# Reading a minibinder's interface with a Silvimonas DUF429 protein

The target, a DUF429 domain-containing protein from Silvimonas: MNASLHIAPVVAGIDVGGERKGCHLVVLRGSDILHHTHHQNPQKLVDVCLEYKAVAIGIDAPAIWAQPDQPRRAERELARAGWSVFATPSRDKALANVTGFYGWMFNGERVFAALAPHYALWEGQPVTSPVCFETFPHAITSALLAGEHVEARLKRAQRLQVLQQARINPARLTSQDDIDAAICALSARYLVAGQVQTFGDVAGGFIAIPQPGNG

The starting design, a 93-residue minibinder: MNVDKLSLEEIKKKILDFLKDNGRKSEEGTARALVAALREAGAEVEFETVLEFIENLDSDDEDFEELDKLSEEQLKAALRFLSENFIGPEDVQ

A model of the two together, with the target as the first chain:
């Protein structure tokens, strides 16, 4: 097929880091990495998404804080599906933490806040206007490598394998953060195609993970 | 997880596996959590040392020198702290 620019939508992925490392962005169209960058200021990444006219942005960070003393439904459902997940706290619990353990989640909050004026938080609907959504590189990798053992000790190799199987050339991606941003962008490609598994509810937010087989 | 039933080497391995396998958190957040747990247990660790280790952690790494300096009780406390912040299949039905 001739994958002309008029057919393939532009999508993006953001890997959320702490204050020091900032956040990493990959912009993807079909199999082509159009751009990758990182920045400590989320607005700079949003500006890039807008410049490239990305229509779906996958973010590796909680989109919504949990209610007090209740794990988010998305996280319980992911655990039931076999994936260990980090339990998102309530915002008050995160603020009360004196060690900085939850600091990266506040950076995620900043990313979603910066996106909100232009990218509605996805709620399970078909993508007909720009959206952003929470996703999860470990689960993306697990779903797309169905039939293979997915292990933490193989994290880099397996995520590169996922990109290569999707015909995405990872040669420009040097850090693990870049690779994870590319994995999130791949999930956004699946989201636009309507080929995702959906976990969660409106109250706690939805997490999307690719459905194997298409993309 | 019942850390009291694990051997010392099993505890160290599980801490390393946790650091490799928690696909949702940033290296900075993971480093802060581990430093906090280790300092609460009485260990002297530097944040930048832990962060550098985690940032360069390879799937093939089988040890972390700072873990070898810790008592069994410090390692158990660290593993309990790390494991309490995750929900796995065993936590749901």

The target site includes an acidic group (D15, D60, D177, D180), a basic stretch (R153, K155, R156, R159) and aromatic residues (F86, F101, Y102, W104). Binding was never measured; every structure and outcome here is a computed prediction.

## 1. E27->Y

Suppose the starting design acquires E27->Y. Which way is binding predicted to move?

Result: Downward. Binder E27, in helix 2, sits near the like-charged target D177. Removing that repulsion looks helpful, but the variant has no reliable pose to explain the decline. The starting design remains the working design.

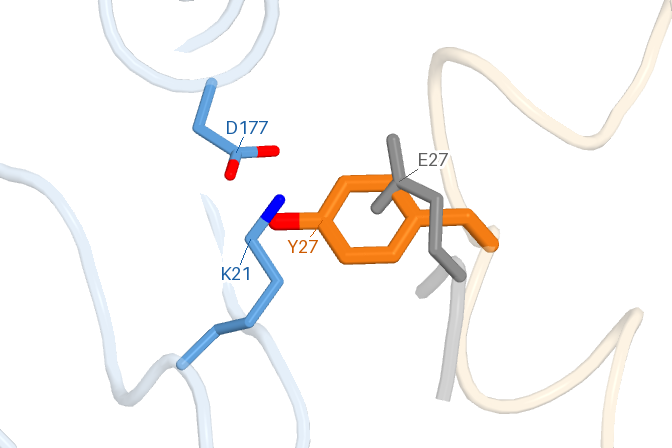
E27->Y overlaid on the earlier pose near target K21 and D177, with the old side chain gray, the new one orange and target residues blue. Dashes in these pictures mark polar contacts in a single prediction; some don't hold up in repeat predictions, and the text doesn't count them.

## 2. S26->D

Is predicted binding better after S26->D, or not?

Result: Far better. This binder loop residue keeps its packing against target W104 and adds G18, while binder R32 gains a hydrogen bond to target T99's backbone. Aspartate may steady the turn into helix 2. The change joins the working design.

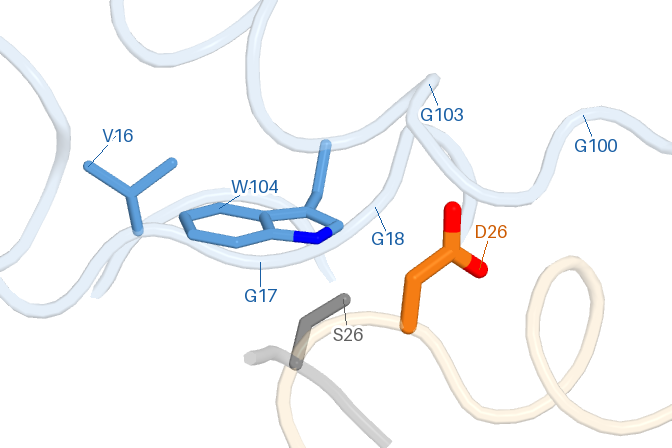
S26->D with target G18 and W104.

## 3. D21->E and F81->R

If D21->E and F81->R were made, would modelled binding suffer?

Result: Yes, badly. In binder helix 1, E21 forms a salt bridge with target K155, which D21 only grazed. In helix 5, however, R81 loses phenylalanine's packing on target F101. Lost aromatic contact may outweigh the new bridge, though neither change is tested alone. Both are dropped.

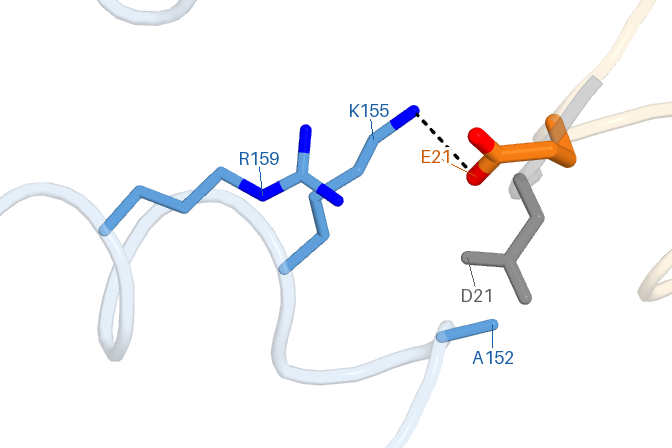
D21->E with target A152, K155 and R159.

## 4. K20->Y

Tighter or looser predicted binding after K20->Y?

Result: Tighter. This position in binder helix 1 keeps its backbone hydrogen bond to target K155 and now packs against A152 and K155. An uncharged ring probably suits this basic stretch better than another lysine. The change is kept.

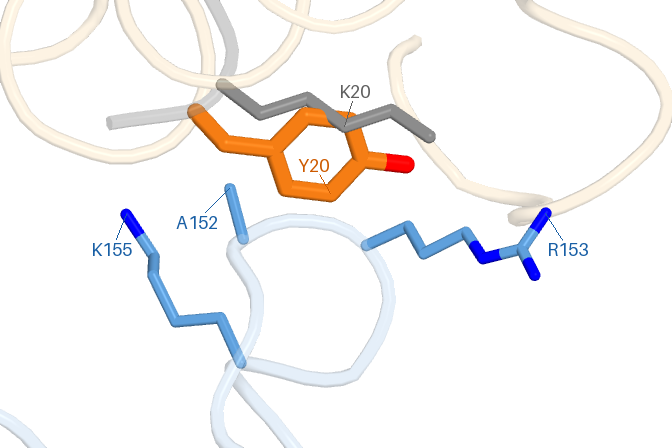
K20->Y with target A152, R153 and K155.

## 5. A36->Y

If the binder carried A36->Y, would its computed binding get stronger?

Result: No, it would stay about the same. In binder helix 2, alanine brushes target T99 and tyrosine packs against it, apparently adding little. A36 stays.

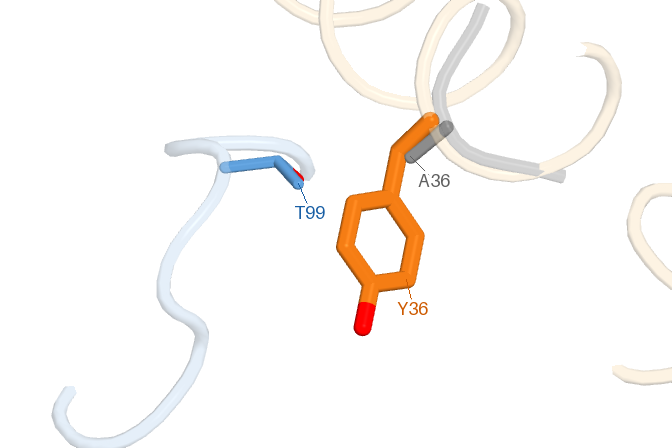
A36->Y with target T99.

## 6. F18->Y

Choose one label for the predicted effect of F18->Y: beneficial, detrimental or neutral.

Result: Neutral. Binder F18, in helix 1, only skims target F86 and F101, and tyrosine makes no lasting contact. There was probably little to lose. F18 stays.

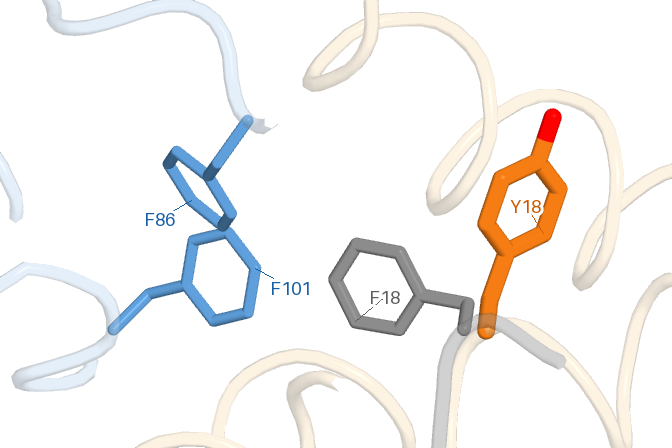
F18->Y with target F86 and F101.

## 7. N22->L and A36->H

Suppose the working design acquires N22->L and A36->H. Where is binding expected to go?

Result: Probably nowhere. In binder helix 1, L22 adds target F101 to the F86 contact asparagine already made. H36 packs on target T99, but binder A33 loses its contact there. Gains and losses may cancel, and neither change is kept.

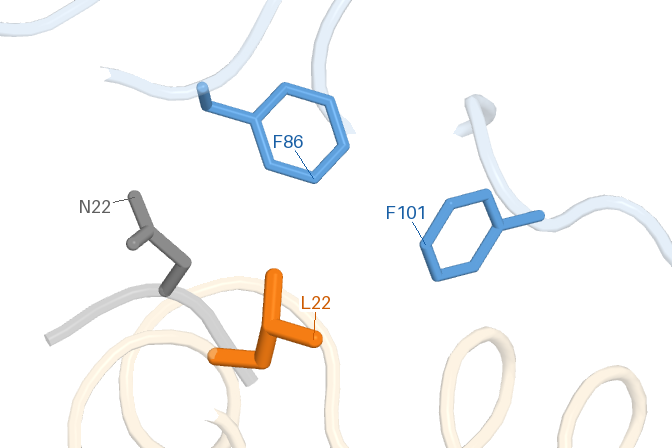
N22->L with target F86 and F101.

## 8. I87->Y and P89->L

Is modelled binding better after I87->Y and P89->L, or not?

Result: It's far worse. In the binder's tail, I87 packs on target P71 and E75 and pairs backbones with V85, while binder P89 rests on target G82. The variant has no dependable pose. Added bulk or lost proline rigidity could be responsible. Both changes are discarded.

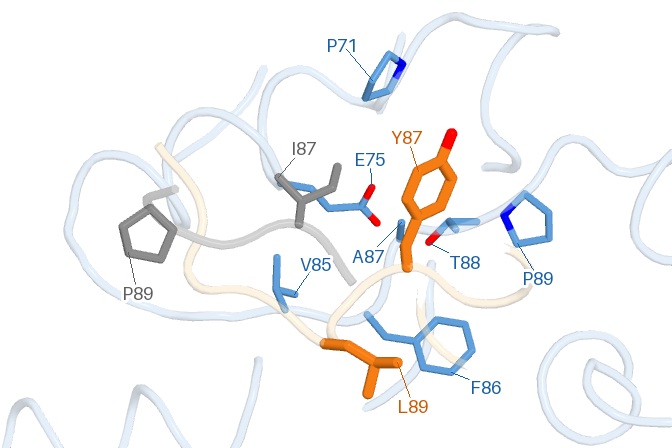
I87->Y and P89->L overlaid on the earlier pose, with target P71, E75 and V85.

## 9. R32->W

If R32->W were made, would predicted binding suffer?

Result: Yes, severely. Binder R32, in helix 2, packs on target T99 and hydrogen-bonds to its backbone. Tryptophan hardly reaches T99, suggesting that a rigid ring cannot replace a flexible hydrogen-bond donor here. R32 stays.

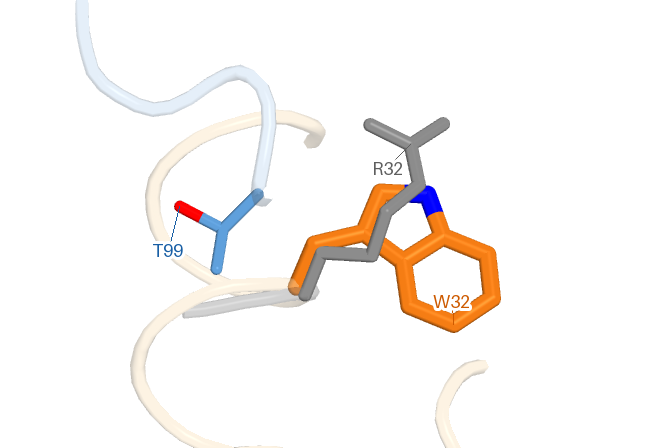
R32->W with target T99.

## 10. E27->P and L70->M

Tighter or looser computed binding after E27->P and L70->M?

Result: Tighter. Proline gives up binder E27's current salt bridge to target K21, and binder loop position 70 has no stable target contact either way. Elsewhere, binder D17 gains a salt bridge to target K155. Proline may brace the start of helix 2, but credit cannot be divided. Both changes carry forward.

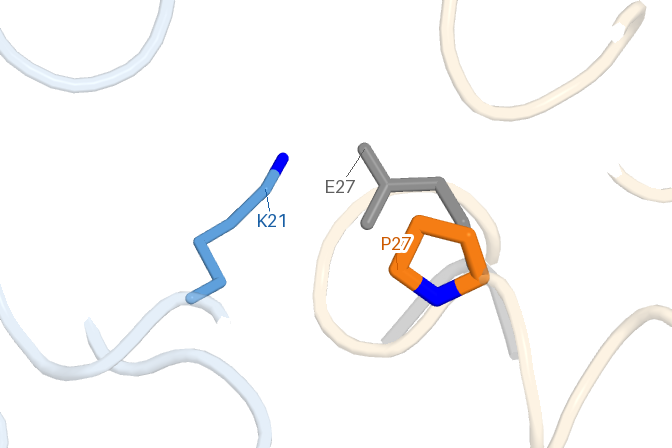
E27->P with target K21.

## 11. D17->P and R32->N

If the binder carried D17->P and R32->N, would predicted binding get stronger?

Result: No, it would weaken sharply. Binder N32 preserves both contacts with target T99, but P17 loses the bridge to target K155, and binder R24 loses its bridges to target D177 and D180. Proline distorting helix 1 is the likelier culprit, though it is not tested alone. Neither change is kept.

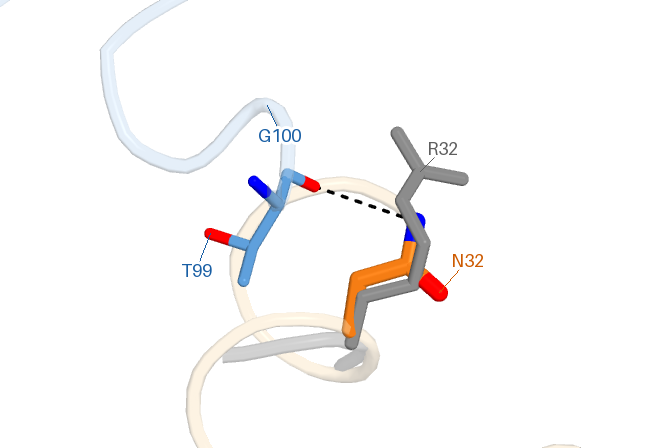
R32->N with target T99 and G100.

## 12. D61->N

Is the modelled effect of D61->N beneficial, detrimental or neutral?

Result: Detrimental. Binder D61, in helix 4, forms a salt bridge with target R153. Asparagine is similar in size but holds no contact, so the charge appears to matter. D61 stays.

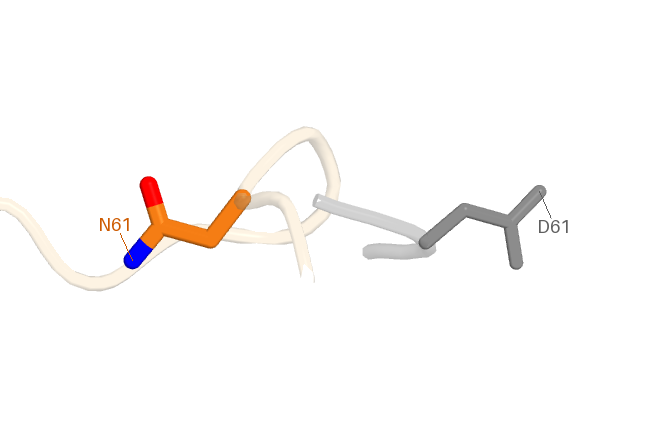
D61->N with the old binder overlaid on the new pose and no target residue near enough to draw.

## 13. D21->Y and F64->L

Suppose the working design acquires D21->Y and F64->L. Which way does predicted binding move?

Result: Downward. Binder D21 now bridges target K155 and R159; tyrosine loses both bridges, keeps the packing on H138 and adds F136. In binder helix 4, L64 packs on target R153 as phenylalanine did. Lost charge pairing is a plausible cause, though F64->L may contribute. Both are dropped.

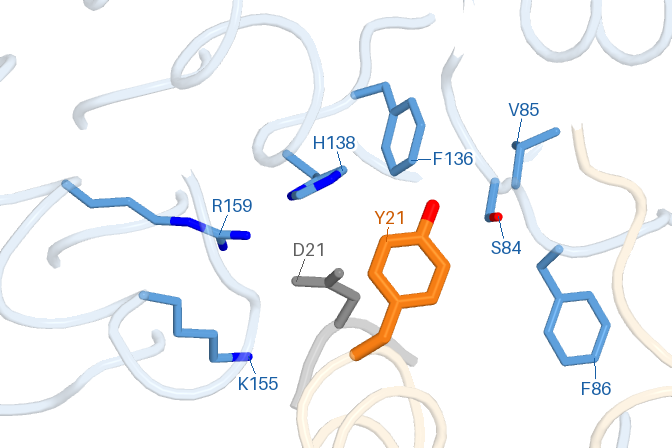
D21->Y with target F136, H138, K155 and R159.

## 14. R24->N

Is computed binding better after R24->N, or not?

Result: No, it's worse. Binder R24, in helix 1, bridges target D177 and D180. Asparagine keeps the contacts with target K21 and Q176 but forms neither bridge. Those bridges seem worth arginine's closeness to the positive K21 and R159. R24 stays.

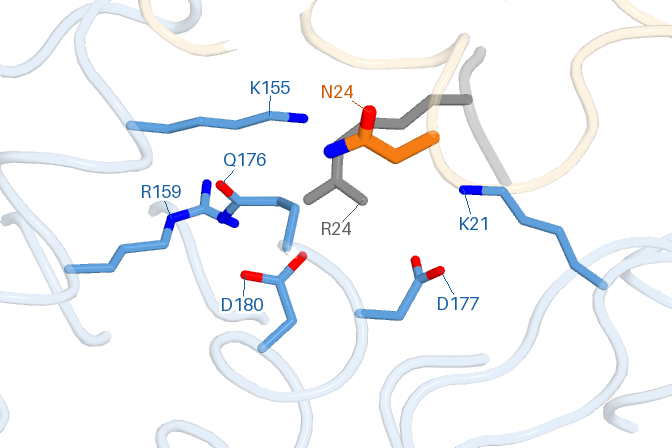
R24->N with target K21, R159, Q176, D177 and D180.

## 15. K13->E and G88->Y

If K13->E and G88->Y were made, would modelled binding suffer?

Result: No, it would improve. In binder helix 1, E13 adds a hydrogen bond to target A152's backbone and packs on E151, despite their like charges. In the binder's tail, Y88 packs on target S84, which glycine only brushed. Binder D58 also gains a bridge to target R156. Either change could be responsible, and both are kept.

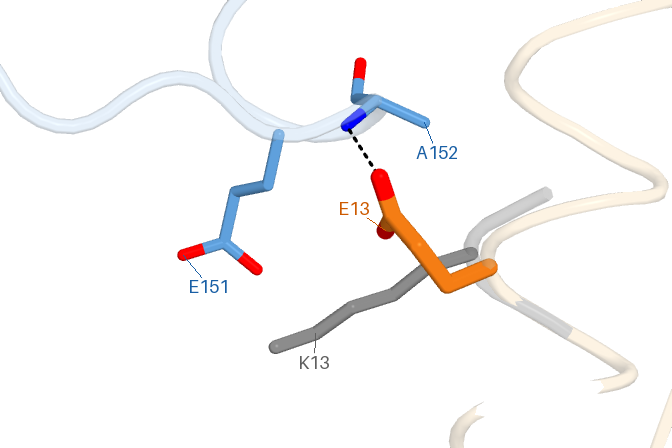
K13->E with target E151 and A152.

## 16. K25->I

Tighter or looser predicted binding after K25->I?

Result: Much looser. Binder K25, ending helix 1, bridges target D15 and D60 and hydrogen-bonds to the backbones of V16 and D60. Isoleucine keeps only the backbone bond to target G18 and the packing on W104, probably leaving the acidic pair without a partner. K25 stays.

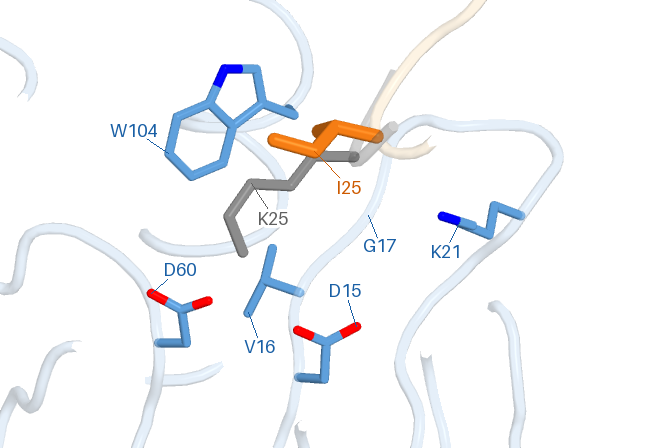
K25->I with target D15, V16, D60 and W104.

## What the target wants

The best design carries K13->E, K20->Y, S26->D, E27->P, L70->M and G88->Y, and is predicted to bind far better than the start.

Its sequence: MNVDKLSLEEIKEKILDFLYDNGRKDPEGTARALVAALREAGAEVEFETVLEFIENLDSDDEDFEELDKMSEEQLKAALRFLSENFIYPEDVQ

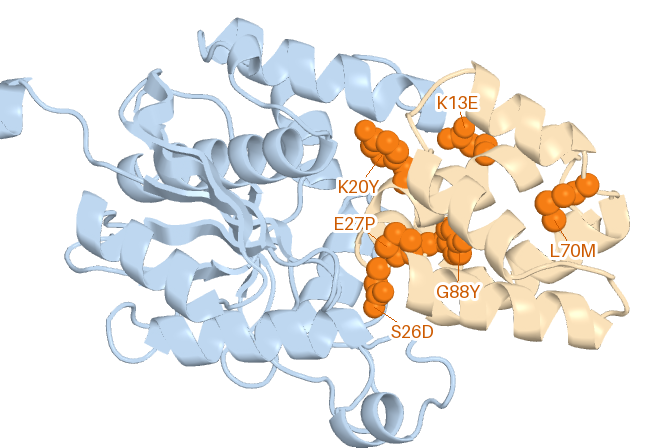
The final complex, with the target pale blue, the binder pale orange and side chains that differ from the start as orange spheres.

The predictions favor matched charges: binder K25 against target D15 and D60, binder R24 against target D177 and D180, and binder D61 against target R153. Binder D17 and D21 also pair with the basic stretch, though they were changed only alongside other positions.

On the binder, the predictions also favor aspartate at 26, tyrosine at 20 and a hydrogen-bond donor at 32 for target T99's backbone. Paired changes give weaker support for keeping F81 on target F101 and the tail's I87 and P89 along the target loop around V85.

They argue against neutralizing the binder's key charges, or placing tyrosine at 27, tryptophan at 32 or, probably, proline at 17. Extra bulk at binder position 36 brings no predicted gain.